User: The target is a DUF4268 domain-containing protein from a Clostridiaceae bacterium, and the sequence may be one domain of it. The binder is a 79-residue minibinder.
Target sequence: MAQARDIENYEKAYLDRKKDFALMRKNRRKVMSMYLGGILIECLLKTIIIKKNKIQKTVTVFEKSRRVAYWYNDENYKKLQSVKKPKKSDYKRLNNGFNPEHNLILALKQINEFYENITEEGIKRLEMLNRPINNQSFTSLRYTYDDEIPDEVYRQWEENFTYFINFFHKMRKNLIF
Starting binder: MTKKEKAEIIDDVADYIFFYQLDNGDANDKSIIKMLKSQGMDKALKKIGVDYEKTTKEIIKLLDSFDFKKLEELADKIK

A model of the two together, with the target as the first chain:
Amino acid sequence: MAQARDIENYEKAYLDRKKDFALMRKNRRKVMSMYLGGILIECLLKTIIIKKNKIQKTVTVFEKSRRVAYWYNDENYKKLQSVKKPKKSDYKRLNNGFNPEHNLILALKQINEFYENITEEGIKRLEMLNRPINNQSFTSLRYTYDDEIPDEVYRQWEENFTYFINFFHKMRKNLIF
Amino acid sequence: MTKKEKAEIIDDVADYIFFYQLDNGDANDKSIIKMLKSQGMDKALKKIGVDYEKTTKEIIKLLDSFDFKKLEELADKIK
């Protein structure tokens, strides 16, 4: 039997990372500000996705007789595709894996209230948070240096981040859980 | 005051809190209450008939727990 992985606590991580993010911004640490800003948005969106879809933090094989939404791709789905005569219980263990990983655009698209209301300009600004330098994931900022980030690039990043946070604050009222 | 005007005040308070926390890593209930007072939010909340510090702490709790439905309902329950 396959055992589900525990889901990271993105809600708690968001609260802790806000403190780290604020500190880095106050000290004008460009790389860490941009990286942690991406992490904050990731945690924010993942928390909403989990709550909206009622995804359980831990799923055990003993719950296989009822349909549940999963965060990670379940190896049981792959095993089901190789089964010649699948049982009804085999289908109940299938999941679609809701985890957008580090893709902020994919994460937004999973929140209907956000995706239906964001403009093309909003998508472009979020993509600049998603891939802020050289069209690479914001997670690759971990391997970059502050003196290689032009001040104009960082100011543009700040504008895009503020834009998204304002969008989120406005659109949170539309969330249906 | 109308329900819309009361809701706008709650939204303004929530907005100030949300951005303050992103700018201040050492933010806590006391510093948020002080910051909101400097923005006139103590008078705004008093004007709609609620306890300033108690309401502020409730808004912080609801924001931090992603309980946005209760945050919307908070504005609706103010008489």
What does the target's site look like, and how does the starting binder meet it?

Advisor: The site is mostly helical: greasy residues such as Leu15, Phe21, Leu44, Ile165 and Phe168, ringed by positive Lys18, Lys19, Arg25, Lys51, Arg172 and Lys173. A loop, Leu175 to Phe177, adds an edge.

The binder's helix 1 brings Phe18, Phe19 and Leu22 to the greasy part, and Asp11, Asp15 and Asp23 to polar or charged neighbours. Further along, Phe66 sits among the target's Glu11, Tyr14, Leu44, Thr47, Ile48 and Lys51, while Phe68 meets Phe168, Arg172, Leu175 and Phe177. Structures and verdicts alike are computed, not measured: each statement about binding is a prediction resting on a modelled interface. This starting design is the first reference.

User: Round one puts histidine in place of Asp11, which pairs with the target's Lys173, and glutamate in place of Phe68. What happens?

Advisor: A predicted loss, so the reference stays. The variant has no reliable modelled pose, leaving its new contacts unknown. One likely reason is that glutamate puts a charge where Phe68 met the target's Phe168, Leu175 and Phe177. Histidine's share can't be separated.

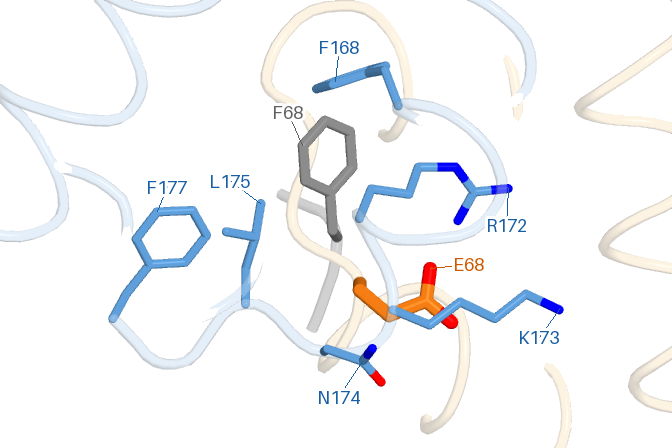
Glutamate in place of Phe68, laid onto the earlier design's pose, near the target's Phe168, Arg172 and Leu175; old side chain gray, new one orange, target residues blue. These views use one predicted model apiece and draw its polar contacts as dashes; only those that persist from model to model count as bonds in the text.

User: Next, at the end of helix 4, glutamate replaces Asp64, which touches the target's Leu15 and pairs with Lys18. Glutamine replaces Ser65, which only grazes Glu11 and Lys51. Does the longer pair help?

Advisor: No, the substitutions bring a predicted loss, and the reference is unchanged. Glutamate keeps the negative charge, so charge alone doesn't account for it. Without a trustworthy pose, the contacts give no explanation.

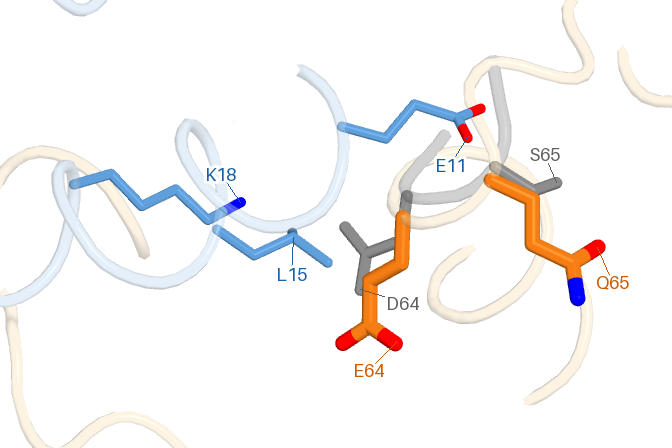
Glutamate in place of Asp64 and glutamine in place of Ser65, near the target's Glu11, Leu15 and Lys18.

User: What if valine takes the place of Phe19, which lies on the target's Ile165 and Asn166, and tryptophan the place of Ser65?

Advisor: The model predicts a large loss, and the reference holds. Valine is smaller than phenylalanine and tryptophan far larger than serine, but the pose is too uncertain to say which change matters.

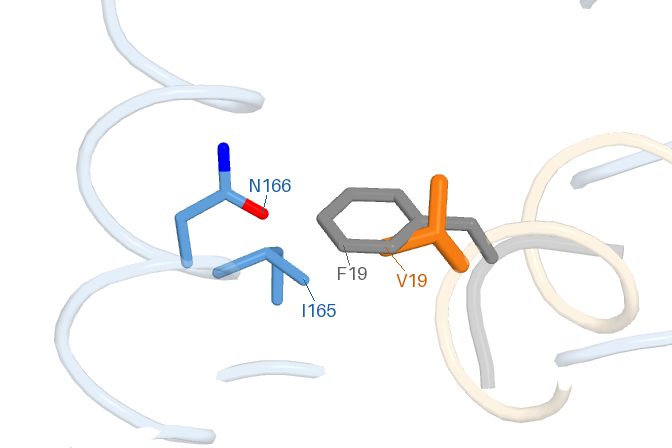
Valine in place of Phe19, near the target's Ile165 and Asn166.

User: Now alanine replaces Leu22, which nestles against the target's Lys18, Phe21 and Ile165. Lysine replaces Glu72, which pairs with Arg172 and lies along Lys173. How does that fare?

Advisor: Badly: a large predicted loss, with the reference kept. Alanine probably leaves too little greasy surface for Phe21 and Ile165. Lysine also sets positive charge beside positive charge, so the blame may be shared; no dependable pose settles it.

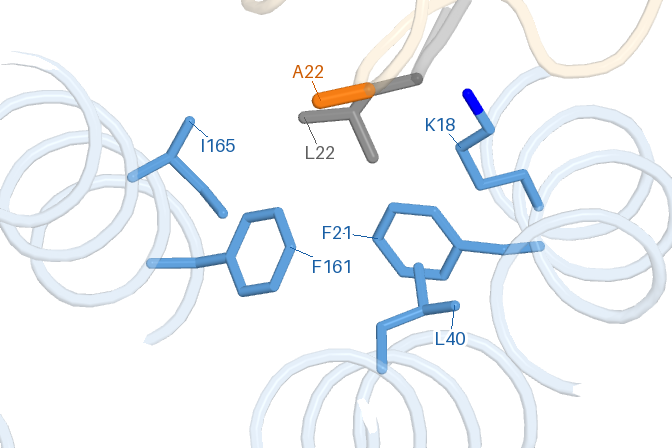
Alanine in place of Leu22, near the target's Lys18, Phe21, Leu40, Phe161 and Ile165.

User: Suppose tryptophan replaces Asp11 and histidine replaces Glu72, both next to the target's Lys173. Any change?

Advisor: No predicted change, so the reference stays. Trp11 still covers Lys173 but loses the salt bridge. His72 gives up its salt bridge with Arg172, while its side chain hydrogen-bonds to the backbone of Lys173 and Leu175. The binder's Glu8 gains a salt bridge with Lys173, which may offset part of what goes; Phe68 loses its contact with Phe168.

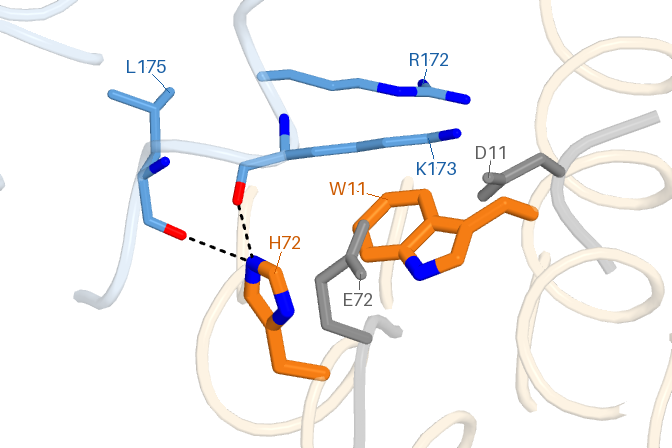
Tryptophan in place of Asp11 and histidine in place of Glu72, near the target's Arg172, Lys173 and Leu175.

User: Then valine in place of Asp64, plus glutamine in place of Leu71, a helix 5 residue that just brushes the target's Arg172?

Advisor: That is a large predicted loss, and the reference remains. Valine cannot form Asp64's salt bridge with Lys18, but whether that matters is unclear: the second substitution clouds the result, and the pose is unreliable.

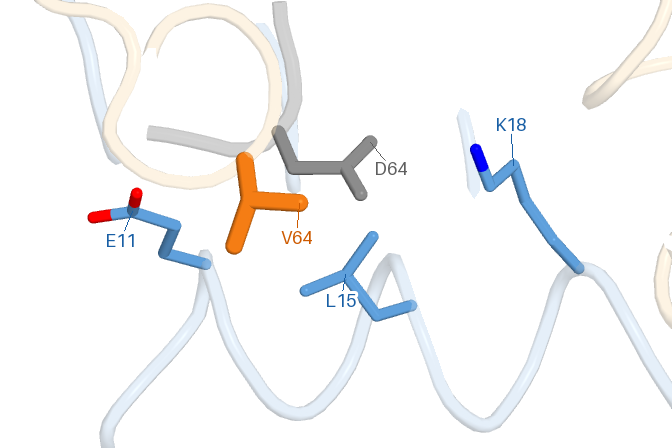
Valine in place of Asp64, near the target's Glu11, Leu15 and Lys18.

User: Glutamine now replaces Asp15, which hydrogen-bonds to the target's His169 through both backbone and side chain. Alanine replaces Gly25, a loop residue near Lys19 and Ala22. What is the verdict?

Advisor: A large predicted gain, and this pair becomes the new reference. Gln15 still rests on His169 but trades those hydrogen bonds for one to Asn166. Ala25 now packs against Lys19 and Leu23, probably because its methyl group adds a little nonpolar surface. Elsewhere, Asp11's backbone hydrogen-bonds to His169 and Phe19 reaches Thr162. The credit belongs to the pair.

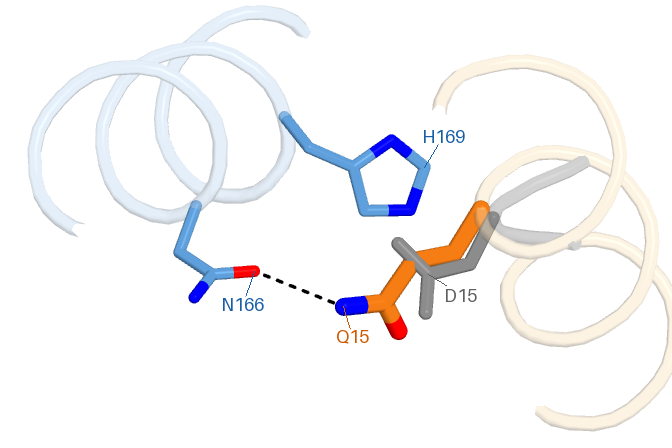
Glutamine in place of Asp15, near the target's Asn166 and His169.

User: From that reference, lysine replaces Tyr16, which has no steady target contact, and glutamate replaces Ser65. Better still?

Advisor: No, a predicted loss; the reference stands. Yet contacts are gained: residue 65's backbone hydrogen-bonds to the target's Lys51, Phe18 reaches Leu44 and Leu71 settles on Arg172. The contacts don't explain the drop.

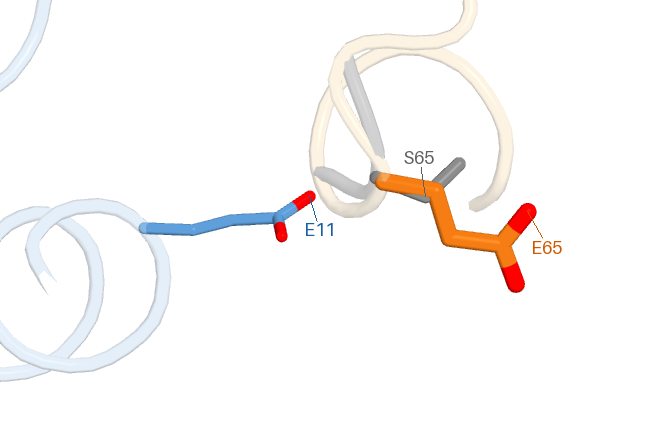
Glutamate in place of Ser65, near the target's Glu11.

User: What about two positions away from the target, with phenylalanine in place of Tyr52 and isoleucine in place of Leu74?

Advisor: The prediction barely moves, so the reference is retained. Neither residue has a steady target contact before or after, and both replacements resemble the originals, which probably explains the flat result.

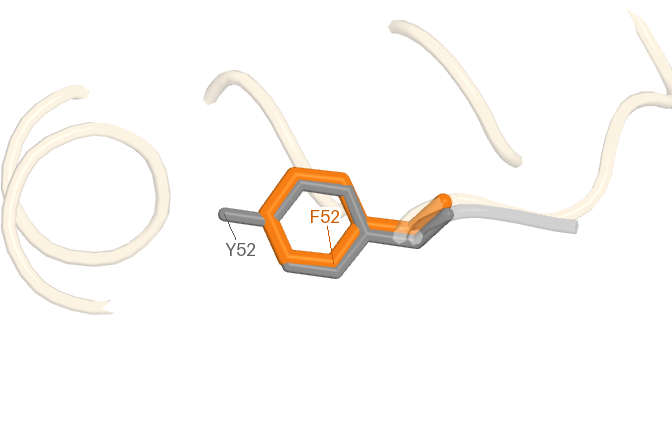
Phenylalanine in place of Tyr52, with no target residue close enough to be drawn.

User: Glutamate goes in again for Asp64, this time with valine in place of Glu72. Does losing a charge at 72 matter?

Advisor: Apparently not: there's no predicted change, and the reference stays. Glu64 keeps Leu15 but loses the salt bridge with Lys18; Val72 keeps Lys173 but loses the one with Arg172. These two salt bridges may add little to the prediction.

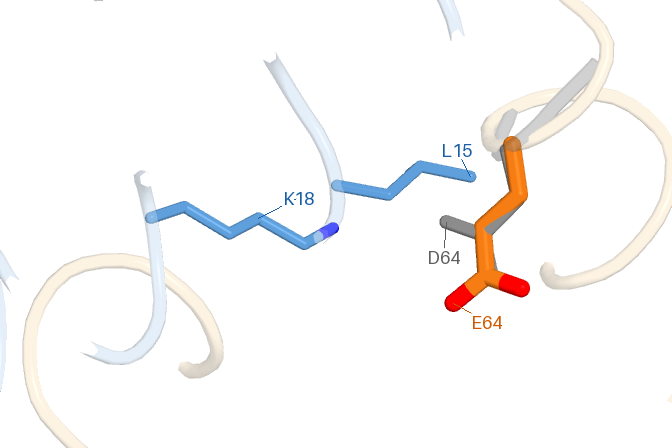
Glutamate in place of Asp64, near the target's Leu15 and Lys18.

User: Back on helix 1, asparagine replaces Leu22 and glutamate replaces Asp23, which pairs with the target's Arg25. And here?

Advisor: A large loss is predicted, leaving the reference in place. Asparagine is polar where Leu22 met Phe21 and Ile165, a likely reason. Glutamate keeps the charge, but its effect can't be isolated, and the pose is not dependable.

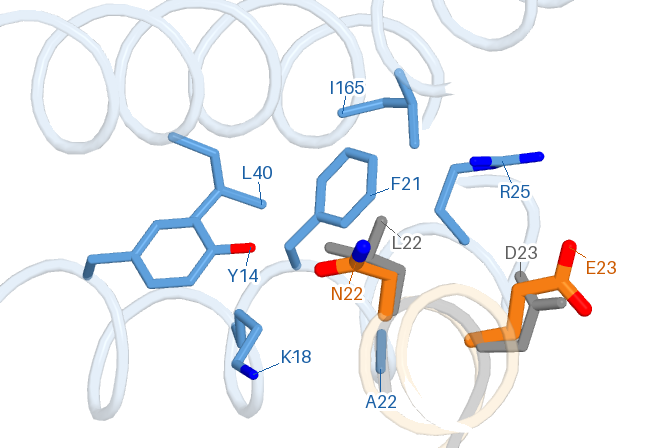
Asparagine in place of Leu22 and glutamate in place of Asp23, near the target's Lys18, Phe21, Arg25 and Ile165.

User: Could an aromatic work at 65? Phenylalanine replaces Ser65, and glutamate replaces Lys69, which lies on the target's Phe177.

Advisor: The outcome is a large predicted loss, with no new reference. Phe65 merely grazes Glu11, and Glu69 still lies on Phe177. Meanwhile Phe66 loses Lys51 and Phe68 loses Leu175. The bulkier residue 65 may disturb its neighbours, though the charge reversal at 69 could also contribute.

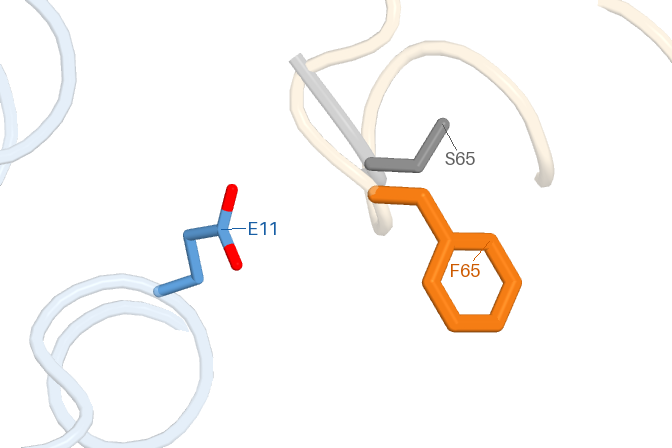
Phenylalanine in place of Ser65, near the target's Glu11.

User: Serine now replaces Ala14, which skims the target's His169 and Arg172, and leucine replaces Ala25. Does more bulk in the loop pay?

Advisor: Not here: the model gives a large predicted loss, and the reference is kept. Both new residues touch the same target residues as before; the listed change is Asp11 losing its salt bridge with Arg172. That hardly explains so large a drop.

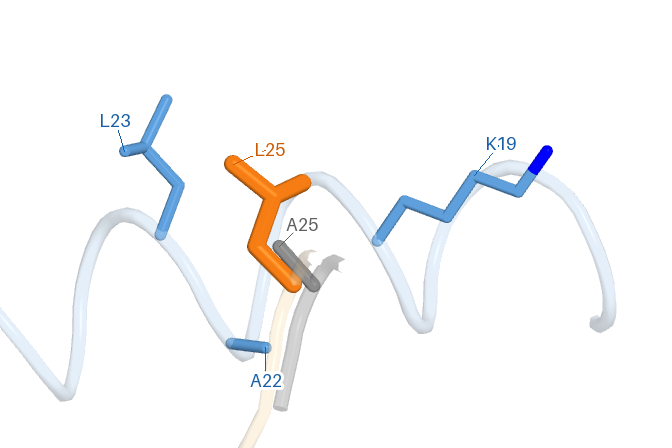
Leucine in place of Ala25, near the target's Lys19, Ala22 and Leu23.

User: Next come tyrosine in place of Phe19 and proline in place of Phe66, the loop residue set among Glu11, Tyr14, Leu44, Thr47 and Lys51. How do they do?

Advisor: They cause a large predicted loss, so the reference doesn't change. Proline lacks the aromatic ring Phe66 offers this pocket, a probable cause. Tyrosine is the milder change, but without a confident pose its part stays open.

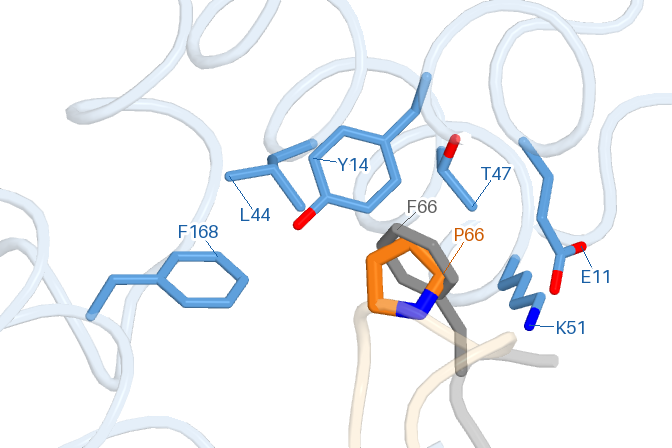
Proline in place of Phe66, near the target's Glu11, Tyr14, Leu44, Thr47 and Lys51.

User: Asparagine replaces both Phe19, which touches Thr162, Ile165 and Asn166, and Asp64. Is that too much polarity?

Advisor: It's a predicted gain, and both substitutions enter the new reference. Asn19 swaps its greasy contacts for a hydrogen bond to the target's His169, which suits a polar side chain. Asn64 keeps Leu15 without the salt bridge to Lys18. Phe18 now also meets Tyr14 and His169, although Asp11's backbone loses its hydrogen bond to His169 and Gln15 loses its bond to Asn166. The two effects can't be separated.

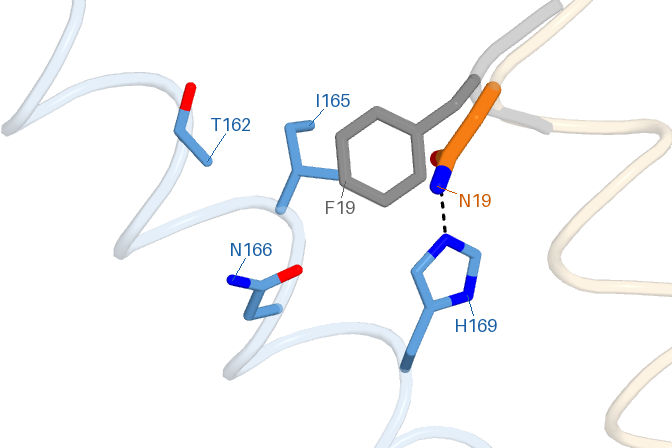
Asparagine in place of Phe19, near the target's Thr162, Ile165, Asn166 and His169.

User: With that reference, glutamate replaces Asp23 and isoleucine replaces Phe66. Can a non-aromatic greasy residue serve at 66?

Advisor: The model predicts a large loss, and the reference stays. Ile66 keeps Glu11, Tyr14, Leu44 and Thr47, but stops packing against Ile48 and Lys51; its backbone hydrogen-bonds to Lys51 instead. Glu23 loses the salt bridge with Arg25 and only skims Ala22. Less greasy contact at 66 and the lost charge pair may both count.

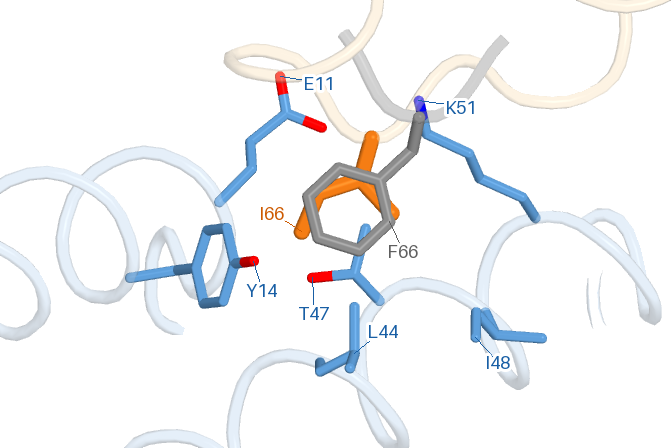
Isoleucine in place of Phe66, near the target's Glu11, Tyr14, Leu44, Thr47, Ile48 and Lys51.

User: And arginine in place of Gln15, which rests on His169, with alanine in place of Glu72, which lies against Lys173?

Advisor: Another predicted gain, and the pair is carried forward. Arg15 still rests on His169, while Ala72 scarcely meets Lys173. Those contacts don't explain the improvement, and neither substitution can claim it alone.

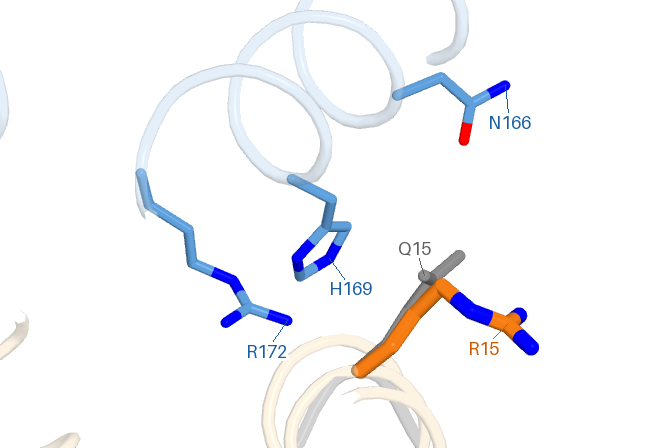
Arginine in place of Gln15, near the target's Asn166, His169 and Arg172.

User: So which design is the overall best?

Advisor: The current reference, with Arg15, Asn19, Ala25, Asn64 and Ala72. It shows a large predicted gain over the starting design and a confident modelled interface.
Best design: MTKKEKAEIIDDVARYIFNYQLDNADANDKSIIKMLKSQGMDKALKKIGVDYEKTTKEIIKLLNSFDFKKLAELADKIK

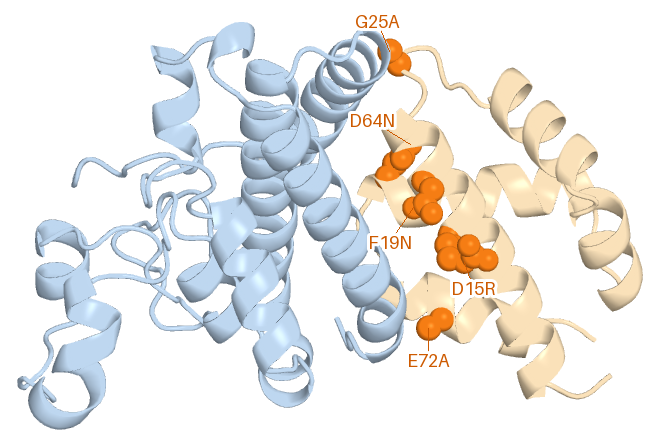
The whole complex, target pale blue and binder pale orange, with the side chains that differ from the start as orange spheres.

User: What, then, does this target want from a binder?

Advisor: The predictions favor a greasy core with polar residues around it. Leu22 should stay a sizeable nonpolar residue against Phe21 and Ile165: alanine and asparagine both sit in large losses. Phe66 is best left aromatic, since proline and isoleucine fare no better. Phe68 seems to want a greasy side chain, though its one test was paired. Phe18 makes many contacts but was never varied.

Around that core, position 15 accepts glutamine or arginine against His169, and asparagine suits 19. Asp23 is worth keeping opposite Arg25; glutamate there appears only in losing pairs. Asp11 forms salt bridges with Arg172 and Lys173, yet tryptophan was tolerated alongside histidine at 72.

Not every charge pair earns its place: 64 can be asparagine, and 72 can be alanine. Avoid lysine at 72, bulk beyond alanine at 25, and replacements for Ser65, as all four tried came with losses. Since every round paired two substitutions, these remain leanings, not proofs.